Reshaping a minibinder against a phage XkdN-like protein

The surface this binder covers on the phage XkdN-like protein from Sporosarcina is mostly helical at one end, where aromatic and aliphatic side chains cluster. From there it runs along strands that offer polar side chains and backbone groups, and it ends at a loop carrying an asparagine and a leucine. Nothing here is measured: all structures and binding effects are computational predictions.

Target sequence: MTEEKKTNEELLAVEGDVLRGLLGLYEDNQEDTTTIEIARKGKVYITFDIRGLSEKQYNDLQDMATKFKNAKNLGGVKVAEETNVTKFRSLLIYHATVEEDRKRIWNDREAWKALNVLNGPDLIDKILKAGEKSAIIDKIDELSGYGMESSDLIKNLSEQEAN

Starting minibinder, 64 residues: SSMTFSDAISAEFFRIAANKLLLKVADELGGKNLKKLQKIAKNIAEAKTVEEILEYMREIKALQ

Modelled complex:
């Protein structure tokens, strides 16, 4: 590696370093989890792990909770007519729950029968208090990278500090 | 600065309100200004903040 010009192997090694960095970020997304305990009056009822959501997952879940209308008086343009915020918040918790715990807890068929619900998001809404849902969503926000300072994420001294 | 899920939920509330106003005004205009209303509909759908949505609501009211 004494040559001043890069060889094909050196160029591939640089591209491999970029790929390794990208895969490392992806792996960190999967491994970056937090344990949630639902406790009331000192008793722990359930425990599960959550991870962050991507922007695409967030948008998809918002769309799932949204009623759209093809507006004839706008030439058939699709507009959001109504969003079920309760359903959206439950979808966030459901999909942020790691799959093993989602299957074990939110997809417990015996719980669905006992509580007369048809799916995991409805189970979440039925058993969790509004404040418990909000606390979990705050943790999902943190794991999703919200609330991080710009200096921690990217080094850019020219960015505006307003917001 | 970053937008939290709570901030996004607030923007969605106002987006729904803006779309209700848009549909009402579109009915009142009976096909007039269709292209303008369609552009406002696109802008509302793409808006990220309450402030943006409120500005589009003002644009709708200006067509009444």
């Amino acid at each position: 590696m004494t040559e001043e010009k890069k060889t094909n192997e050196e160029l591939l090694a640089v591209e491999g370093d970029v790929l390794r960095g990208l895969l490392g970020l992806y792996e960190d997304n999967q491994e970056d989890t937090t344990t949630i305990e639902i406790a009331r009056k000192g008793k722990v009822y359930i425990t599960f792990d959550i991870r962050g959501l991507s922007e695409k997952q967030y948008n998809d879940l918002q769309d799932m909770a949204t009623k759209f209308k093809n507006a004839k008086n706008l030439g058939g343009v699709k507009v959001a007519e109504e969003t079920n915020v309760t359903k959206f918040r439950s979808l966030l918790i459901y999909h942020a729950t790691v799959e093993e715990d989602r299957k074990r807890i939110w997809n417990d068929r015996e719980a669905w029968k006992a509580l007369n619900v048809l799916n995991g998001p409805d189970l979440i809404d039925k058993i969790l208090k509004a404040g418990e849902k909000s606390a979990i969503i705050d943790k999902i926000d943190e794991l999703s990278g919200y609330g991080m300072e710009s200096s921690d994420l990217i080094k850019n001294l020219s960015e505006q500090e307003a917001n | 600065s970053s937008m939290t899920f709570s901030d996004a939920i607030s923007a969605e509330f106002f987006r729904i309100a803006a779309n209700k106003l848009l549909l009402k005004v579109a009915d009142e205009l009976g096909g007039k200004n269709l292209k303008k209303l369609q552009k406002i509909a696109k802008n509302i759908a793409e808006a990220k903040t309450v402030e943006e949505i409120l500005e589009y609501m003002r644009e709708i009211k200006a067509l009444q």

The binder's first helix spans this surface. Near its beginning, F5 sits among target residues Y58, L92, I137 and their neighbours. Midway, binder E12 hydrogen bonds to target T83, and binder N19 to the backbone of target A80. The far end of this helix joins the second helix in surrounding target L74.

Trial 1 combines D7E/A8M in the first helix. What this pair does, basically, is boost predicted binding. Position 7 makes no lasting target contact with either acid. At position 8, alanine reaches only target Y58, whereas methionine also lies against Q62, and its backbone hydrogen bonds to that residue. Binder F5 meanwhile trades packing against target Y58, I140 and D141 for F88 and R89. Methionine plausibly fills space that alanine leaves open, but neither substitution is tested alone. Both enter the running best.

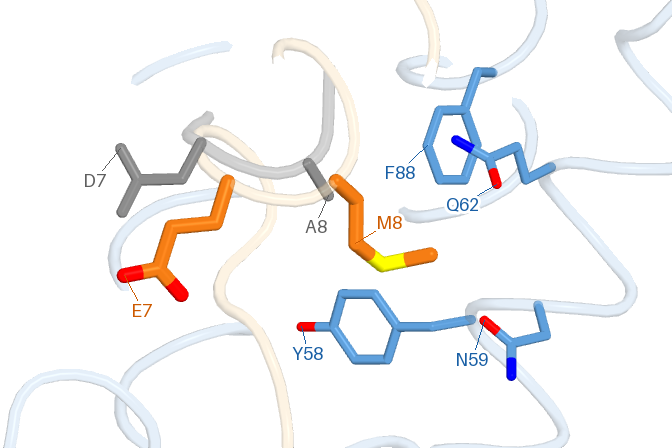
D7E/A8M, with old side chains in gray, new ones in orange, and target Y58, N59, Q62 and F88 in blue. Each close-up shows one of several predicted models, with close polar atoms joined by dashes; the text goes by what most predictions agree on, which may be fewer bonds.

In trial 2, T4S is predicted to be favorable for binding. Threonine and serine both rest against target Y146 from the start of the first helix. Serine keeps the hydroxyl and drops a methyl group, but the contacts do not explain the gain. T4S is carried forward.

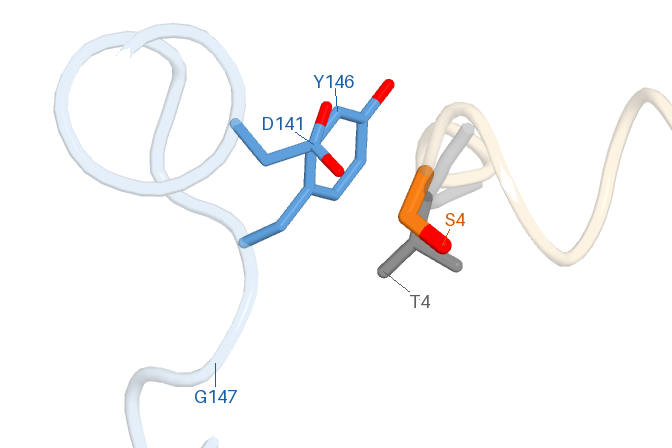
T4S beside target D141, Y146 and G147.

Trial 3 is D27Y, and the thing to know is that it greatly weakens the modelled interaction. Aspartate hydrogen bonds to N73 in the target loop, while tyrosine only grazes it. At the other end of the helix, binder F5 shifts from target F88, R89 and L92 toward L53, Y58 and I140. The large ring may disturb how the whole helix sits. D27 stays.

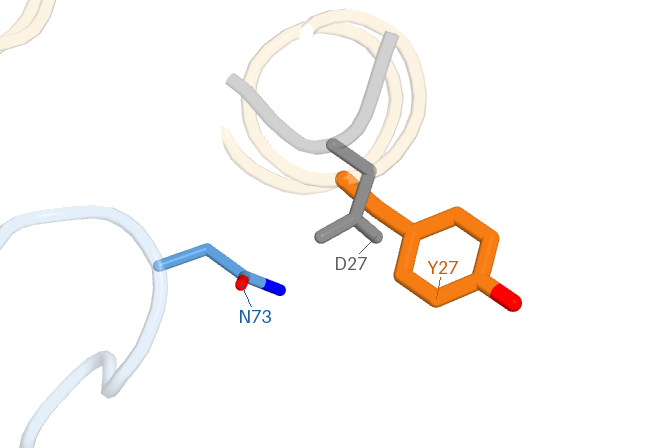
D27Y with target N73.

If S2K is made, as in trial 4, the binder is expected to bind about equally well. Serine, in the binder's opening loop, only brushes target E55 and Y146, and lysine finds no steady partner. Binder L37 also loses contact with target L74. A positive charge probably adds little unless it is held near an acidic group. The running best keeps S2.

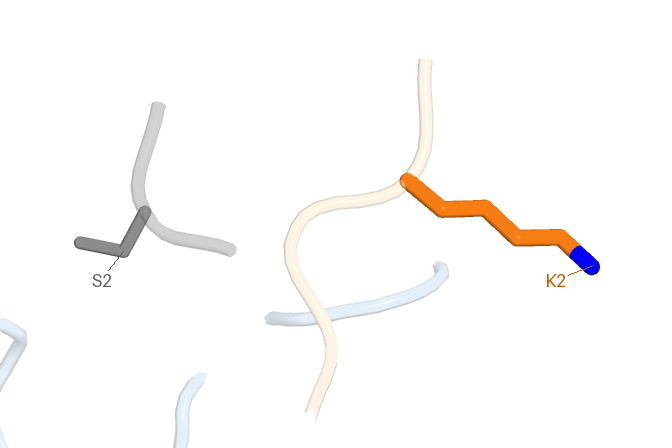
S2K, with the old binder laid onto the new pose and no target residue close enough to draw.

Introduced in trial 5, E12Q is a predicted improvement for binding. Glutamine preserves glutamate's packing against target Q62 and T83 and its hydrogen bond to T83, and adds a hydrogen bond to T66. The side chains are nearly the same size, but an amide can donate hydrogen bonds as well as accept them, which likely suits these threonines. E12Q joins the running best.

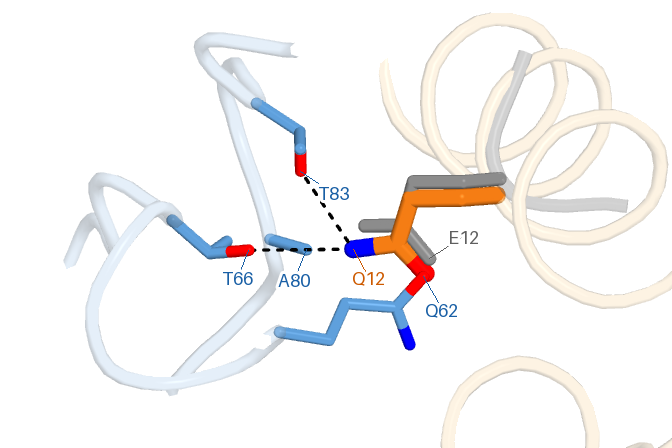
E12Q among target Q62, T66, A80 and T83.

What S2G does in trial 6 is leave predicted binding about as it was. In the running best, S2 has no persistent target contact, and glycine merely skims target Y146. Removing a side chain that does so little apparently costs little. The substitution is not kept.

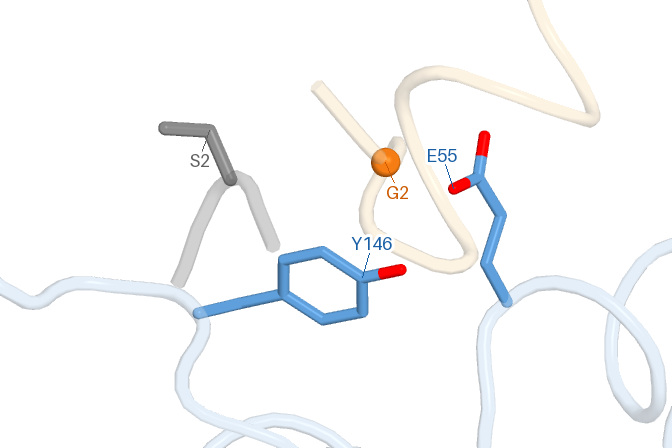
S2G near target E55 and Y146, with the old binder laid onto the new pose.

In trial 7, N19W is computed to be strongly unfavorable for binding. Asparagine lies against target V79 and hydrogen bonds to the backbone of A80. Tryptophan keeps the V79 contact but loses that bond, and binder Q12 loses its bond to target T66. The strand's backbone seems to need a compact polar partner, a role the bulky indole fills poorly. N19 stays.

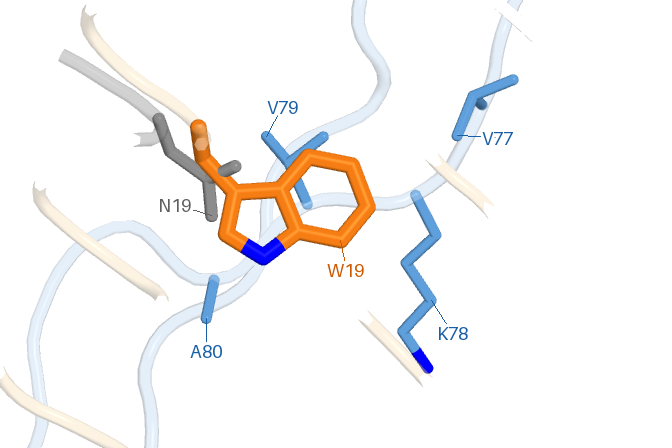
N19W along target V77, K78, V79 and A80.

The thing to know about N19E, in trial 8, is that it weakens the predicted interaction. Glutamate touches target V79 and A80 and still hydrogen bonds to the A80 backbone. Farther away, a hydrogen bond that the running best now has between binder S4 and target Y146 disappears. The local contacts do not explain the loss, though placing a longer, charged group against the strand may be costly. Asparagine is retained.

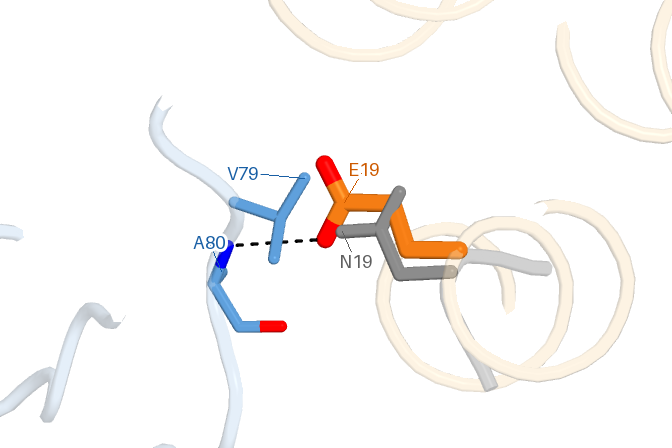
N19E beside target V79 and A80.

If D27H is made, as in trial 9, the binder is predicted to hold the target about as well as before. Histidine gives up the hydrogen bond to target N73 and scarcely meets that residue, and binder A26 loses its N73 contact too. Since histidine and tyrosine both forfeit the bond, its loss alone is unlikely to explain the tyrosine result, and greater bulk is the likelier cause. The running best is unchanged.

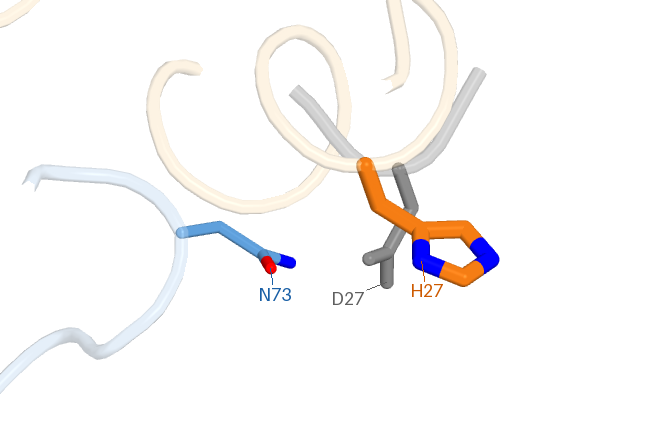
D27H with target N73.

Introduced in trial 10, Q12W is a large setback for modelled binding. Tryptophan keeps the packing against target Q62 and T83, reaches A65 and F88, and still bonds to T66. However, the hydrogen bond to T83 goes, as does that between binder S4 and target Y146. Broader contact apparently cannot replace glutamine's polar fit, and Q12 stays.

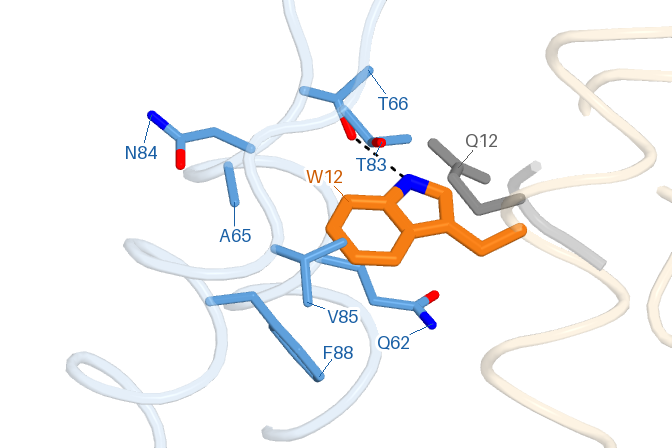
Q12W among target Q62, A65, T66, T83 and F88.

Trial 11 pairs I9L/Q38V, which basically leaves predicted binding where it was. In the first helix, leucine keeps isoleucine's contact with target V85 but loses F88. In the second, valine still leans on target L74 but gives up glutamine's hydrogen bond to the L74 backbone and its contact with V77. These interactions may be dispensable, although a paired change can hide offsetting effects. Neither substitution is kept.

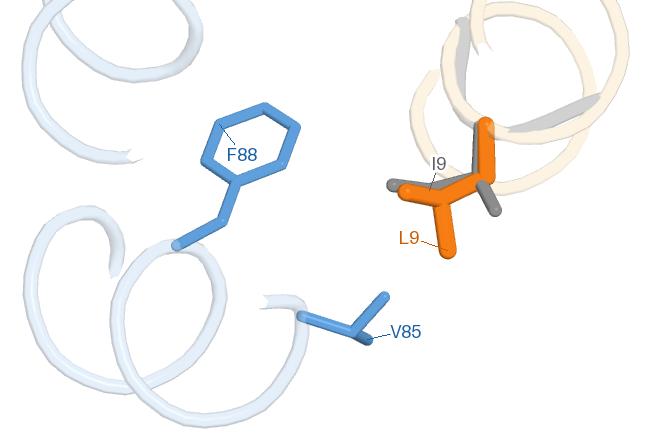
I9L, from the paired trial, with target V85 and F88.

In trial 12, L22F is predicted to be very unfavorable for binding. Leucine rests on target L74, and phenylalanine reaches V79 as well, but its neighbours rearrange. Binder L23 loses its backbone hydrogen bond to target N73 and exchanges L74 for A71 and V79, while binder A26 parts from N73. A salt bridge also appears between binder K48 and target E55. The ring probably disrupts the fit around the loop by more than the new contacts repay. L22 stays.

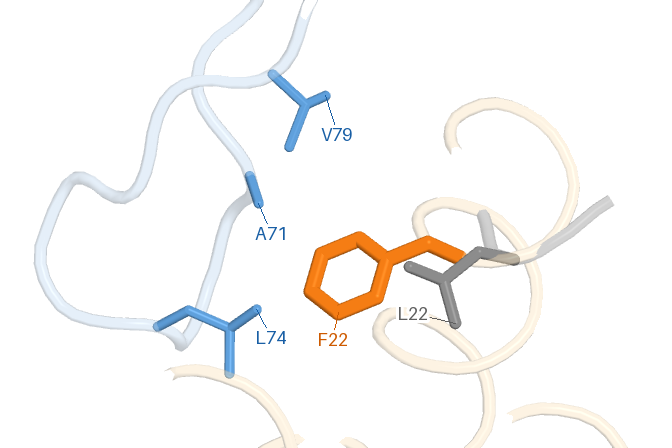
L22F with target A71, L74 and V79.

Trial 13 is Q12G, and the thing to know is that it sharply weakens the computed interaction. Glycine has no side chain to reach target Q62, T66 or T83. Binder S4 also lets go of target Y146, and binder M8 no longer packs against Q62. The lost contacts, perhaps compounded by glycine's tendency to loosen helices, offer a likely explanation. The running best keeps glutamine.

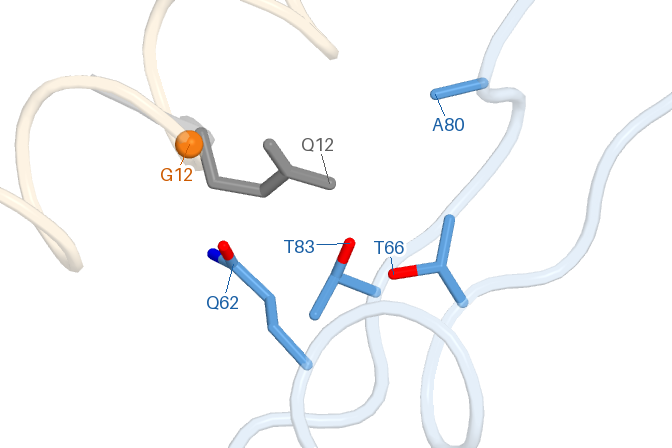
Q12G among target Q62, T66, A80 and T83.

If I9T/D27H is made, as in trial 14, the binder is expected to bind about equally well. Threonine, branched like isoleucine but smaller and more polar, holds target F88 and loses V85. Histidine again trades the bond to target N73 for a glancing contact. Binder M8 loses a contact with target F88, and binder A26 with N73. Both positions appear to tolerate some change, but the pair is not carried forward.

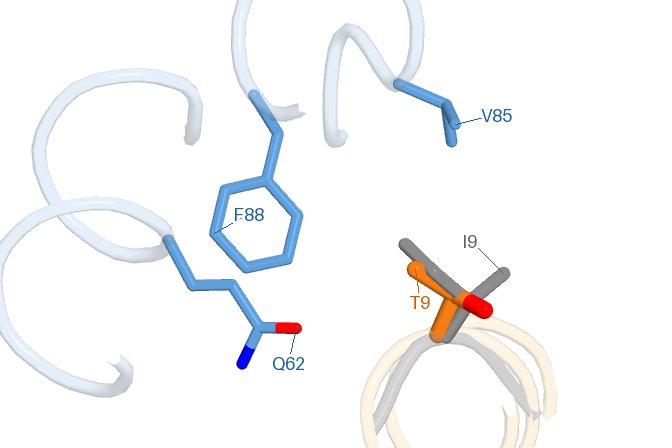
I9T with target Q62, V85 and F88.

Introduced alone in trial 15, I9L is a neutral change for predicted binding. Here leucine meets both target V85 and F88, just as isoleucine does. This hydrophobic patch seems indifferent to where the side chain branches. I9 remains.

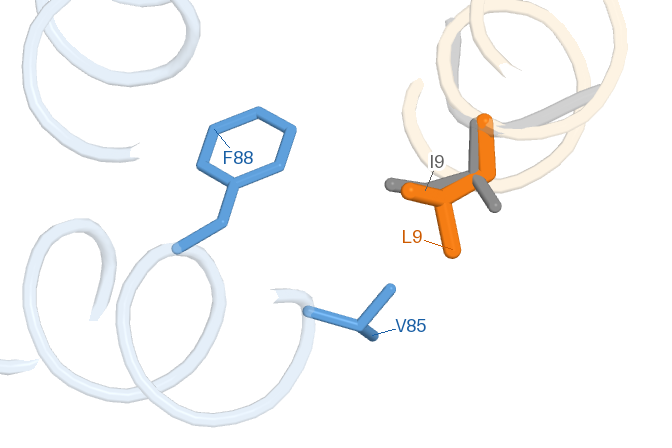
I9L alone, beside target V85 and F88.

What M3N does in trial 16 is leave modelled binding essentially as it was. Both side chains lie against target D141 from the binder's opening loop, suggesting that this contact does not need a hydrophobic residue. M3 is retained.

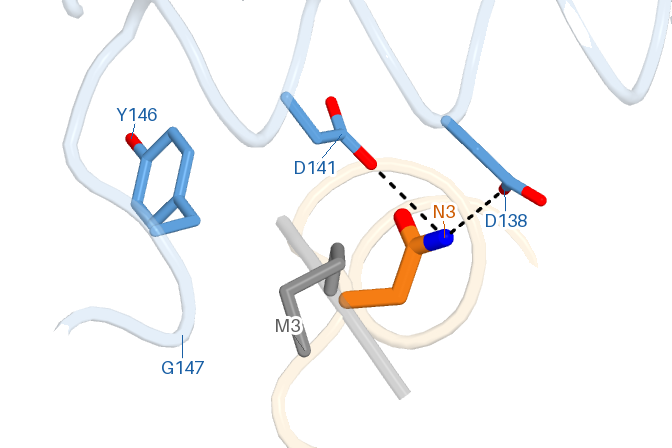
M3N near target D138, D141, Y146 and G147.

The best design overall is the one reached in trial 5, carrying T4S/D7E/A8M/E12Q. It is predicted to bind far better than the start, and its interface is modelled with confidence.

Final sequence: SSMSFSEMISAQFFRIAANKLLLKVADELGGKNLKKLQKIAKNIAEAKTVEEILEYMREIKALQ

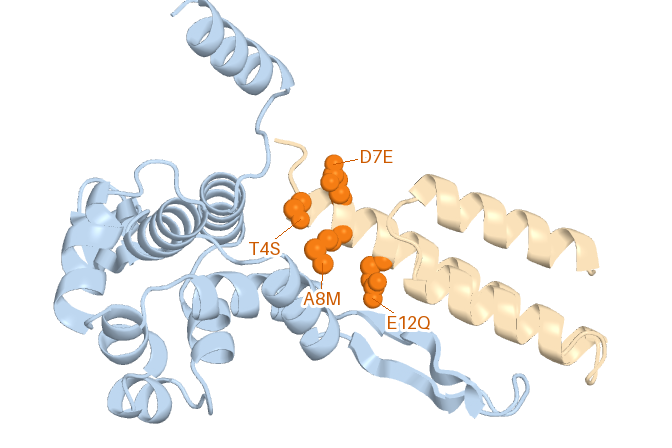
The final complex, with the target in pale blue, the binder in pale orange, and the T4S/D7E/A8M/E12Q side chains as orange spheres.

Against this target, the predictions favor a helix with hydrophobic contacts at both ends and well-fitted amides between them. At the helical patch, binder F5 meets target F88, R89, L92 and I137, and binder M8, which arrives together with E7, covers target Y58, Q62 and F88. Serine is preferred to threonine at binder position 4, beside target Y146. Along the strands, on either side of the untested binder I16, the predictions favor glutamine at 12 for target T66 and T83, and asparagine at 19 for the A80 backbone. At the loop, binder L22, L23, A26, L34 and L37 give target L74 an aliphatic surround.

Binder positions 2, 3 and 9 accept the substitutions tried without predicted gain, as does 38 within a pair, and 27 accepts histidine. The predictions argue against glycine at 12, glutamate at 19, and the large aromatics tried along the strands and loop: tryptophan at 12 or 19, phenylalanine at 22 and tyrosine at 27.